Substitutions in a minibinder against an Acropora glutathione-specific gamma-glutamylcyclotransferase

The target is glutathione-specific gamma-glutamylcyclotransferase from Acropora.

Target sequence: MIENSNSQTENSEDPPKNVWIFGYGSLIWKPDFEFEDCVVGHIQGFVRRFWQGSTWHRGNAKKPGRVATLVEDKQGQVWGVAYKVSKQNVERALGELYEREISLGGYQLLQMSFSCNEKPSHTFVVMVYIATPENPLYLGPATPEQLVTEIASAEGHAGHNAEYVIRLADFMREKVPDFEEEHLFELEKLLRKELGLCTKTNAPWRQLEHNFK

Starting binder: MTVEEAFRILDRALKNGLINEETYKAVRKQIEEVADEADSGDLSEDEVEFLLKAIVAELLYYIFTA

Structure prediction before any mutation:
């Protein structure tokens, strides 16, 4: 007795070798991991906010920095870069600790539809990591003045916290010039003013970095 | 979370190419400072656990978002 073997076993026996990770912070310009492909695009339903704290990356324990997280907003969209990475490499690095890190609280792992910049009808699922108020480093909302003060005075292993903000703005101007991310550009303008930088020419970070050795 | 667990997570991140040597050294230094303060009695067990969780949380955020 011979039954028709269905080809669907390719789906069940050969699990996906890759996952897409959505970068919306410094991952946009500095992925330290290997990846097979990257695509500029966006997800819907969120906005970028600088409410997550940083105690070694962009600040220290005495003067924590501020890095990006996402906050729900039905009208919002967040532009960034999707990276195609080896699922096996992620699992080897994190293994069962991946599940434990979710259980540490303060993270939310989402699967979201990502729309490619060059072909908006071309969509695929991305993994999105979000820091929530339960995260031990979550600083939460602040006034524009407080954000500027904290960012202007923070520096970590990767450099000055101002680089983080300005490079995000550089990305938007260079890769997504038709989208005005008002909060980011307003924060950048105030930050440049606080640091004594010209606010009318928007020199990219690569032209400024010597000021912040 | 224990010092040993934090080091294991950091070592695996380096071994699997999720961070580079400079980042590894920086985070390792943070964990070692907590361990030294624990050994000297300057930190309670709860403070050690909190600080290690914060360091590891930021490491994972760095890898996948920051």
């Amino acid at each position: 007795m011979i039954e028709n073997s269905n080809s669907q076993t390719e789906n069940s026996e050969d699990p996906p070798k890759n996952v897409w990770i959505f970068g919306y912070g410094s991952l946009i310009w500095k992925p330290d991991f290997e990846f097979e492909d990257c695509v500029v695009g966006h997800i819907q339903g969120f906005v970028r906010r600088f409410w997550q704290g940083s105690t070694w990356h962009r600040g220290n324990a005495k003067k924590p920095g501020r890095v990006a997280t996402l906050v729900e907003d039905k009208q919002g969209q967040v532009w960034g870069v999707a990276y195609k990475v080896s699922k096996q490499n992620v699992e080897r690095a994190l293994g069962e600790l991946y599940e434990r890190e979710i259980s540490l609280g303060g993270y939310q792992l989402l699967q979201m539809s990502f729309s490619c910049n060059e072909k908006p009808s071309h969509t695929f699922v991305v993994m999105v990591y979000i820091a929530t108020p339960e995260n031990p480093l979550y600083l939460g909302p602040a006034t524009p003045e407080q954000l500027v003060t904290e960012i202007a005075s923070a520096e970590g292993h990767a450099g000055h916290n101002a680089e983080y903000v300005i490079r995000l703005a550089d990305f938007m101007r260079e890769k997504v010039p038709d989208f005005e991310e008002e909060h980011l550009f307003e924060l950048e303008k105030l930050l440049r003013k606080e640091l004594g930088l010209c606010t009318k020419t928007n020199a990219p970070w690569r032209q400024l970095e010597h000021n912040f050795k | 979370m224990t010092v040993e667990e934090a080091f294991r997570i950091l070592d695996r991140a380096l071994k699997n190419g999720l961070i580079n040597e400079e980042t590894y050294k920086a985070v390792r230094k943070q964990i070692e400072e907590v361990a030294d303060e624990a050994d000297s009695g300057d930190l309670s067990e709860d403070e050690v656990e909190f600080l290690l969780k914060a360091i590891v949380a930021e490491l994972l955020y760095y890898i996948f978002t920051a």

All structures and binding outcomes here are computed predictions, with no measurements behind them.

Mutant 1 is E5K+E58S+Y61D. In the starting binder, Glu5 forms a salt bridge with target Arg100, Glu58 hydrogen-bonds along the target's Ser54–His57 segment, and Tyr61 sits among target Gln52, Val67, Ala68 and Tyr107. Predicted affinity falls sharply, so the start remains the current lead. Lys5 pairs with target Glu101, but Ser58 reaches only target Trp56 and Asp61 only target Tyr107. The shorter side chains probably leave both sites underfilled.

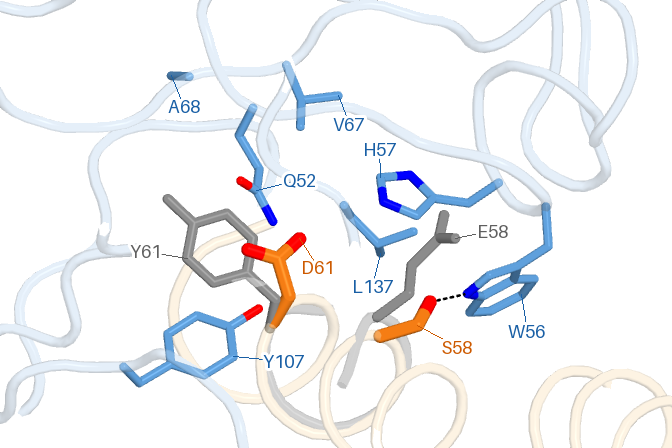
Binder Y61D and E58S, old side chains gray and new ones orange, with target Trp56, Val67 and Tyr107 in blue. Here and below, any dashes link polar atoms that lie close in one sampled model; a bond that most other predictions lack is treated as absent in the text.

Mutant 2 is T23D+F64A. Binder Thr23 rests against target Trp56, and Phe64 fills a hydrophobic patch of target Ile21, Val90, Leu94 and Tyr129. The pair is predicted to be very damaging. Ala64 retains only target Tyr129, while Asp23 hydrogen-bonds to target His157 but lies near target Asp32. Lost hydrophobic burial and charge repulsion may both contribute.

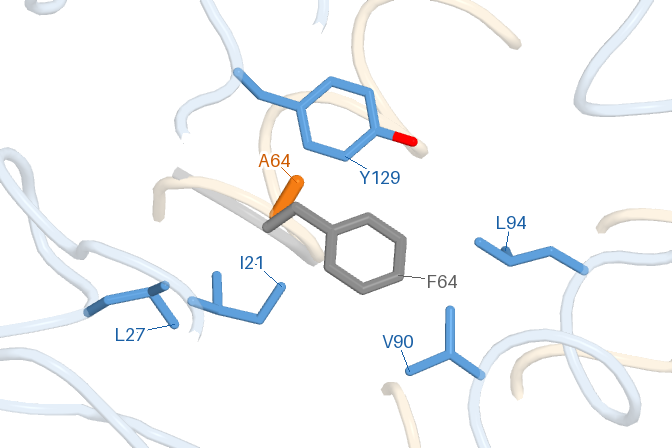
Binder F64A beside target Ile21, Val90, Leu94 and Tyr129.

Mutant 3, E5D+E58D, shortens the binder glutamates that engage target Arg100 and Ser54–His57. It is predicted to bind worse. Asp5 has no stable partner, and Asp58 keeps just a hydrogen bond to target Trp56 and contact with target Leu137. With charge unchanged, reduced reach is the likely cause.

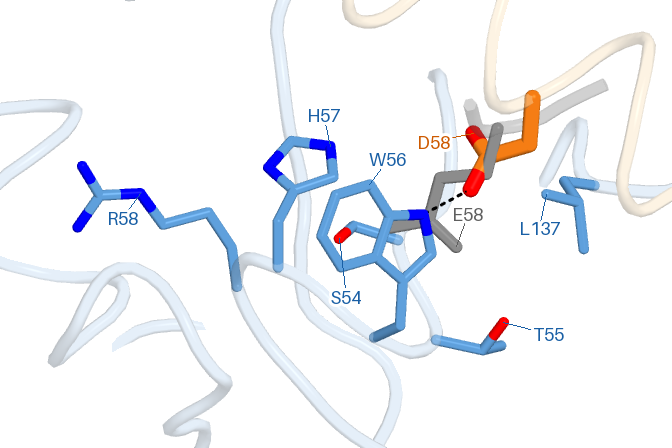
Binder E58D with target Ser54, Thr55, Trp56 and His57.

Mutant 4 is R12F+F64L+A66G. Binder Arg12 only grazes the target helix around Ala93, Phe64 occupies the hydrophobic patch, and terminal Ala66 hydrogen-bonds through its backbone to target Ser26. Predicted affinity rises, and this becomes the current lead. Phe12 lies against target Ala93, Glu96 and Leu97, and Gly66 adds a backbone hydrogen bond to target Tyr164. Leu64 touches only target Tyr129, and the salt bridge from binder Glu5 disappears. The gains at positions 12 and 66 plausibly outweigh those losses, though no substitution is isolated.

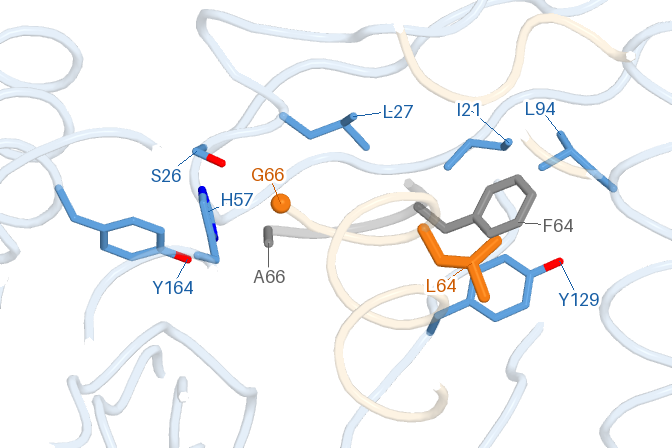
Binder A66G and F64L near target Ser26, Leu94, Tyr129 and Tyr164.

Mutant 5 is L18K+K53R+T65V. Binder Leu18 contacts target Val90, Ala93, Leu94 and Leu97, Lys53 meets target Leu104, and Thr65 sits against target Tyr24 and Tyr129. The set is predicted to be tolerated, without displacing the current lead. Arg53 gains a salt bridge to target Glu101 and Val65 keeps the aromatic neighbors, but Lys18 holds only target Ala93. Gains and losses may cancel.

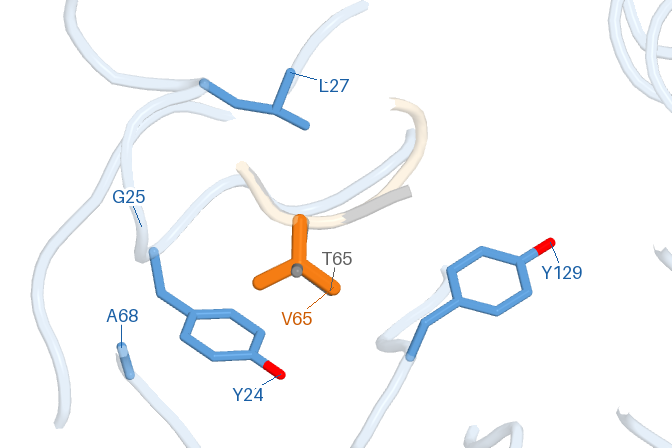
Binder T65V with target Tyr24, Gly25, Leu27 and Tyr129.

Mutant 6 is E22D+T65I. Binder Glu22 touches target His157, while Thr65, beside the target tyrosines, makes a backbone hydrogen bond to target Leu27. The combination is predicted to be advantageous and is carried forward. Asp22 largely withdraws from target His157. Ile65 keeps the threonine's contacts and adds a backbone bond to target Gly25. Valine makes that bond too, so the extra nonpolar bulk may matter more, although E22D could share the credit.

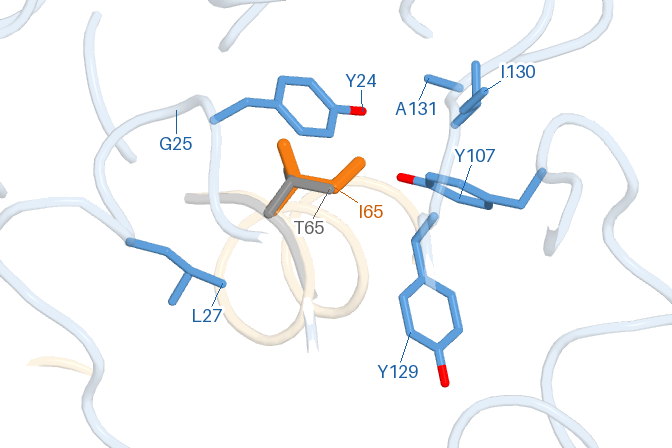
Binder T65I among target Tyr24, Gly25, Leu27 and Tyr129.

Mutant 7 is A54L+E58D+Y61H. Binder Ala54 touches target Leu137, Glu58 holds target Ser54–His57, and Tyr61 hydrogen-bonds to target Ala68, Tyr107 and Tyr164. Predicted affinity is about level, and the current lead stays. Leu54 extends to target Pro136. His61 preserves the bonds to target Ala68 and Tyr107, suggesting that a smaller ring can serve. Unlike in mutant 3, Asp58 retains most of the hydrogen-bond network, so its fit seems to depend on context.

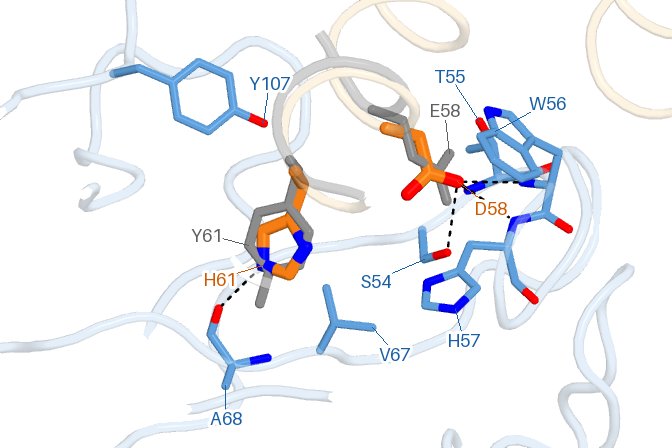
Binder E58D and Y61H with target Ser54, Trp56, Ala68 and Tyr107.

Mutant 8 is N20F+A26F+K53R+Y61H. Binder Asn20 skims target Lys30 and Asp32, Ala26 touches target His157, Lys53 meets target Leu104, and Tyr61 fills the site by target Val67. This mutant is predicted to bind better and becomes the current lead. Phe20 rests on target Asp32, and Phe26 spans target Trp56 and His157. Arg53 hydrogen-bonds to the target backbone at Leu104, as His61 does at Ala68, and binder Thr23 gains a bond to target His157. Since K53R and Y61H also occur in neutral mutants, the added aromatic surface is an attractive but unproven explanation.

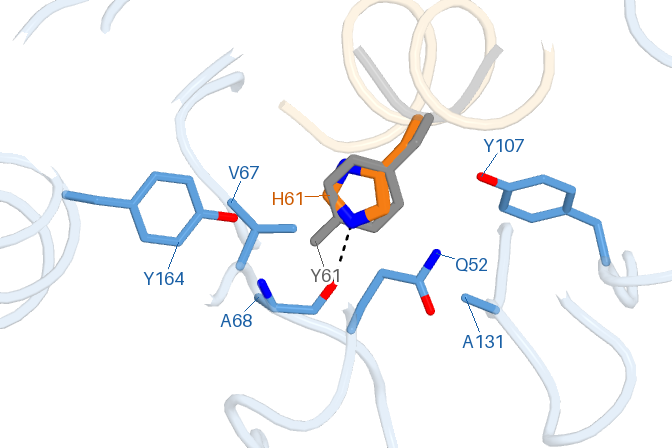
Binder Y61H beside target Gln52, Val67, Ala68 and Tyr107.

Mutant 9 is F12Y+G17N. Binder Phe12 contacts target Ala93 and Glu96, and Gly17 lies at the fringe of target Asp32–Glu34. Predicted binding hardly changes, and neither substitution is kept. Tyr12 trades target Glu96 for Arg92, bonding to its backbone, while Asn17 stays peripheral. This looks like an even exchange.

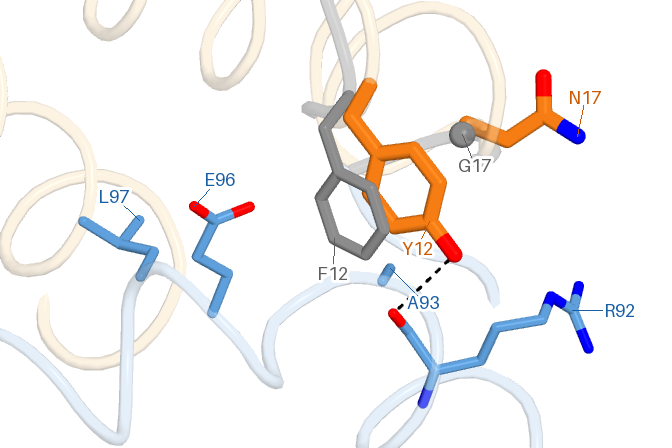
Binder F12Y and G17N, with target Arg92, Ala93 and Glu96.

Mutant 10 is L18M+F20Y+L60Y+Y62F. Binder Leu18 touches target Ala93 and Leu94, Phe20 meets target Asp32, Leu60 lies among target Leu97, Tyr98, Glu101 and Tyr107, and Tyr62 hydrogen-bonds to target Lys30 and Asp32. These substitutions are predicted to be tolerated but are not adopted. Met18 swaps target Leu94 for Phe33, Tyr20 keeps its partner, and Tyr60 adds target Tyr129. Phe62 loses the hydrogen bonds yet stays against target Trp56 and His57. Its ring may matter more than the hydroxyl, or the other changes may compensate.

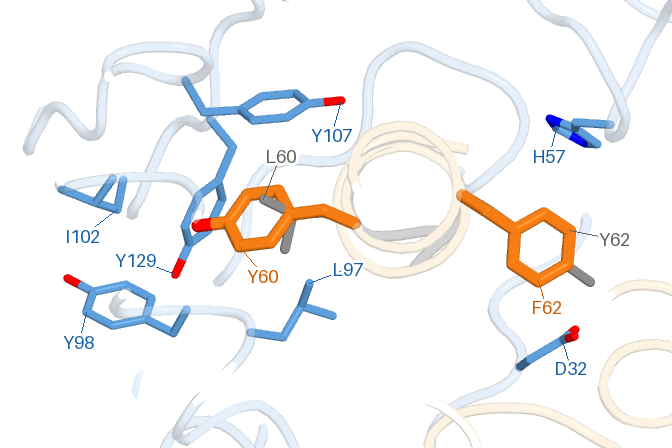
Binder L60Y and Y62F with target Asp32, His57, Tyr98 and Tyr129.

Mutant 11 is I9F+A54L. Binder Ile9 scarcely reaches target Leu97 and Arg100, while Ala54 now contacts target Pro136 and Leu137. Predicted affinity falls. Phe9 settles against target Leu97 and Leu54 gains no partner, while binder Phe50 and Ala57 lose target Pro136. Crowding is possible, but A54L also appears in neutral mutant 7, so the cause is uncertain.

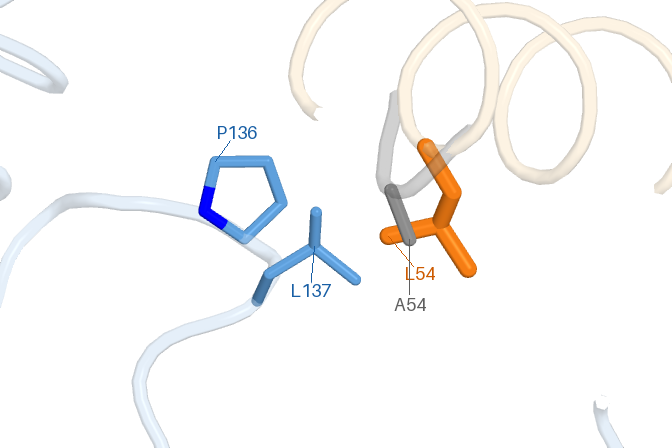
Binder A54L beside target Pro136 and Leu137.

Mutant 12 is L18D+F26I+L64E. Binder Leu18 and Leu64 together cover target Ala93, Leu94 and Tyr129, and Phe26 bridges target Trp56 and His157. It is predicted to bind far worse. Neither Asp18 nor Glu64 finds a lasting contact, and Ile26 only brushes target Trp56. Carboxylates are costly to strip of water, which probably makes them a poor match for this largely nonpolar patch.

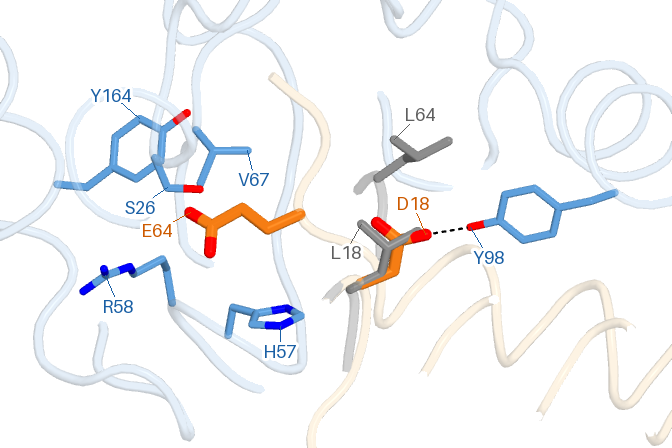
Binder L64E and L18D, the old binder overlaid on the new pose, with target Ser26, His57, Tyr98 and Tyr164.

Mutant 13 is F12I+F26I+A57G+E58K. Binder Phe12 touches target Ala93 and Glu96, Phe26 covers target Trp56 and His157, Ala57 meets target Tyr107 and Pro136, and Glu58 bonds to target Ser54–His57. The set is predicted to be severely damaging. Both isoleucines stay in contact, Gly57 loses target Pro136, and Lys58 lies against target Trp56 and Leu137 without hydrogen bonds. Lysine's amino group cannot accept bonds from backbone amides as a carboxylate does, likely a major part of the loss.

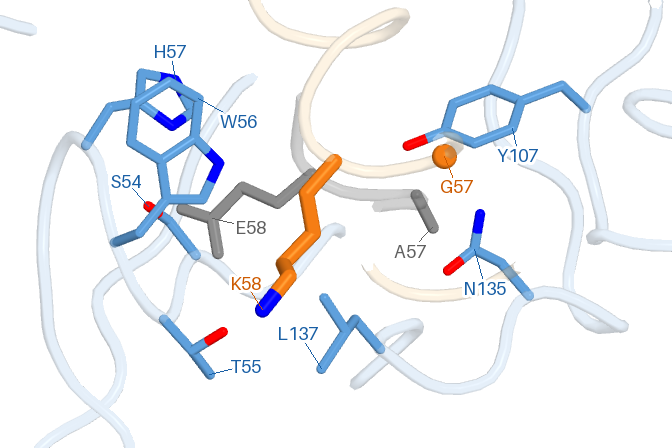
Binder E58K and A57G with target Ser54, Trp56, Tyr107 and Leu137.

Mutant 14 is L18I+L64T+I65L. Binder Leu18 contacts target Ala93 and Leu94, Leu64 target Leu94 and Tyr129, and Ile65 target Tyr24 and Tyr129. Predicted affinity drops. Ile18 loses target Leu94, whereas Thr64 and Leu65 keep the same partners. The contacts explain little, though the smaller, polar threonine may bury less nonpolar surface.

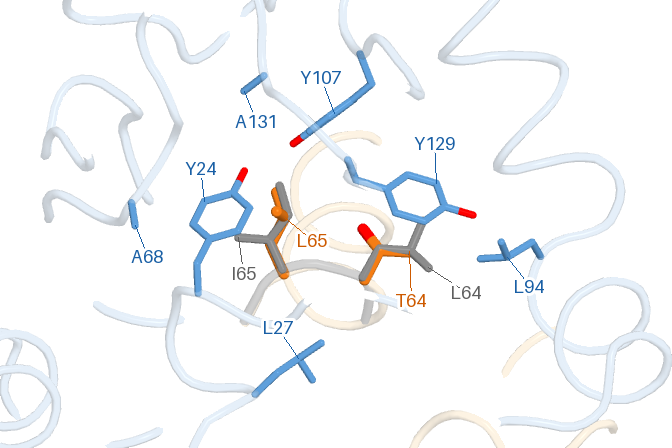
Binder I65L and L64T near target Tyr24, Leu94 and Tyr129.

Mutant 15 is A57R+H61E. Binder Ala57 sits by target Tyr107 and Pro136, and His61 contacts target Val67, Ala68 and Tyr107. A large fall in predicted affinity follows. Arg57 hydrogen-bonds to the target backbone at Glu101 and Gly105. Glu61 bonds to target Gln52 and Tyr107 but leaves Val67 and Ala68. As in mutant 1, an acid seems a poor replacement for the ring, although the bulky arginine may also interfere.

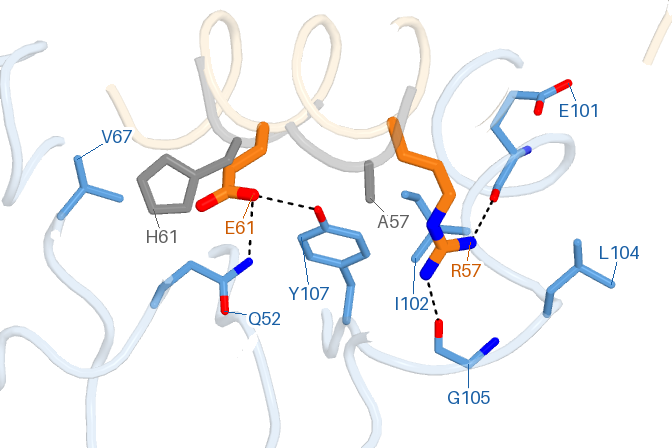
Binder A57R and H61E with target Gln52, Glu101, Gly105 and Tyr107.

Mutant 16 is D22E+R53T+I55E. Binder Asp22 now touches target His157, Arg53 reaches target Leu104 and Pro136, and the backbone of Ile55 bonds to target Trp56. The mutant is predicted to bind worse. Glu55 hydrogen-bonds to target Trp56, but Glu22 and Thr53 make only marginal contact, and binder Thr23 loses target His157. The cost is probably spread across these sites.

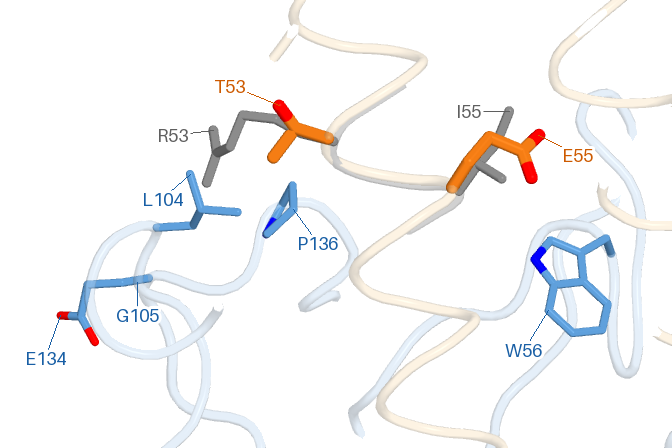
Binder R53T and I55E beside target Trp56, Leu104 and Pro136.

Mutant 17 is I9T+V27A+E58D+Y62E. Binder Ile9 lies loosely by target Leu97, Val27 touches target Trp56, Glu58 holds target Ser54–His57, and Tyr62 contacts target Lys30, Asp32, Trp56 and His57. The combination is predicted to be damaging. Thr9 and Ala27 keep their neighbors, and Asp58 preserves most of the network. Glu62 bonds to target Ser26 but leaves target Trp56 and sits near target Asp32, so repulsion and loss of the ring are plausible causes.

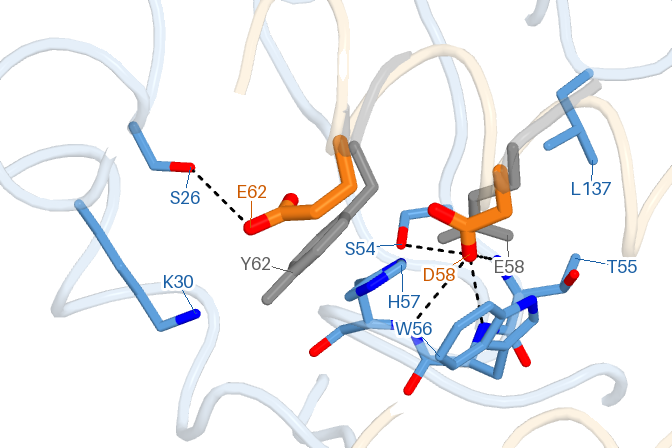
Binder E58D and Y62E with target Ser26, Lys30, Trp56 and His57.

Mutant 18 is G17L+F26Y+V27L+E58Y. Binder Gly17 borders target Asp32–Glu34, Phe26 and Val27 lean on target Trp56, and Glu58 bonds along target Ser54–His57. Predicted affinity falls steeply. Leu17 stays peripheral, Tyr26 bonds to target His157 but leaves Trp56, and Leu27 hardly meets that tryptophan. Tyr58 touches target Trp56 and His57 without hydrogen bonds, suggesting that aromatic contact cannot replace the carboxylate.

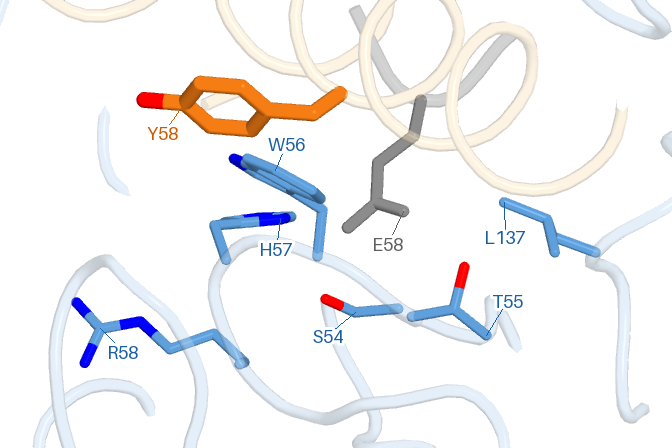
Binder E58Y with target Ser54, Thr55, Trp56 and His57.

The best design overall is mutant 8, which carries R12F+N20F+E22D+A26F+K53R+Y61H+F64L+T65I+A66G relative to the start. It is predicted to bind far better than the starting binder, with a confidently modelled interface.

Final binder: MTVEEAFRILDFALKNGLIFEDTYKFVRKQIEEVADEADSGDLSEDEVEFLLRAIVAELLHYILIG

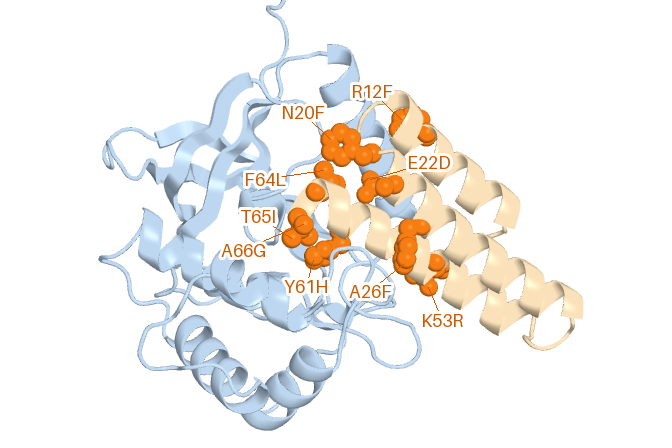
The final complex, target pale blue and binder pale orange, with side chains that differ from the start as orange spheres.

The predictions favor an interface carried by the binder's third helix. Position 58 wants a carboxylate for target Ser54–His57, with glutamate more dependable than aspartate. Position 61 suits histidine or tyrosine, rings that can hydrogen-bond to target Ala68, and position 62 suits an aromatic ring against target Trp56 and His57. Sizable nonpolar residues are favored at binder positions 18 and 64, facing target Ala93, Leu94 and Tyr129, as is isoleucine at 65 beside target Tyr24. Binder phenylalanines at 12, 20 and 26, Arg53 and Gly66 accompany predicted gains, though always alongside other substitutions.

The predictions argue against serine, lysine or tyrosine at binder position 58, small residues at 64, and acids at 18, 61 or 64. Acids at binder positions 23 and 62, close to target Asp32, are also disfavored.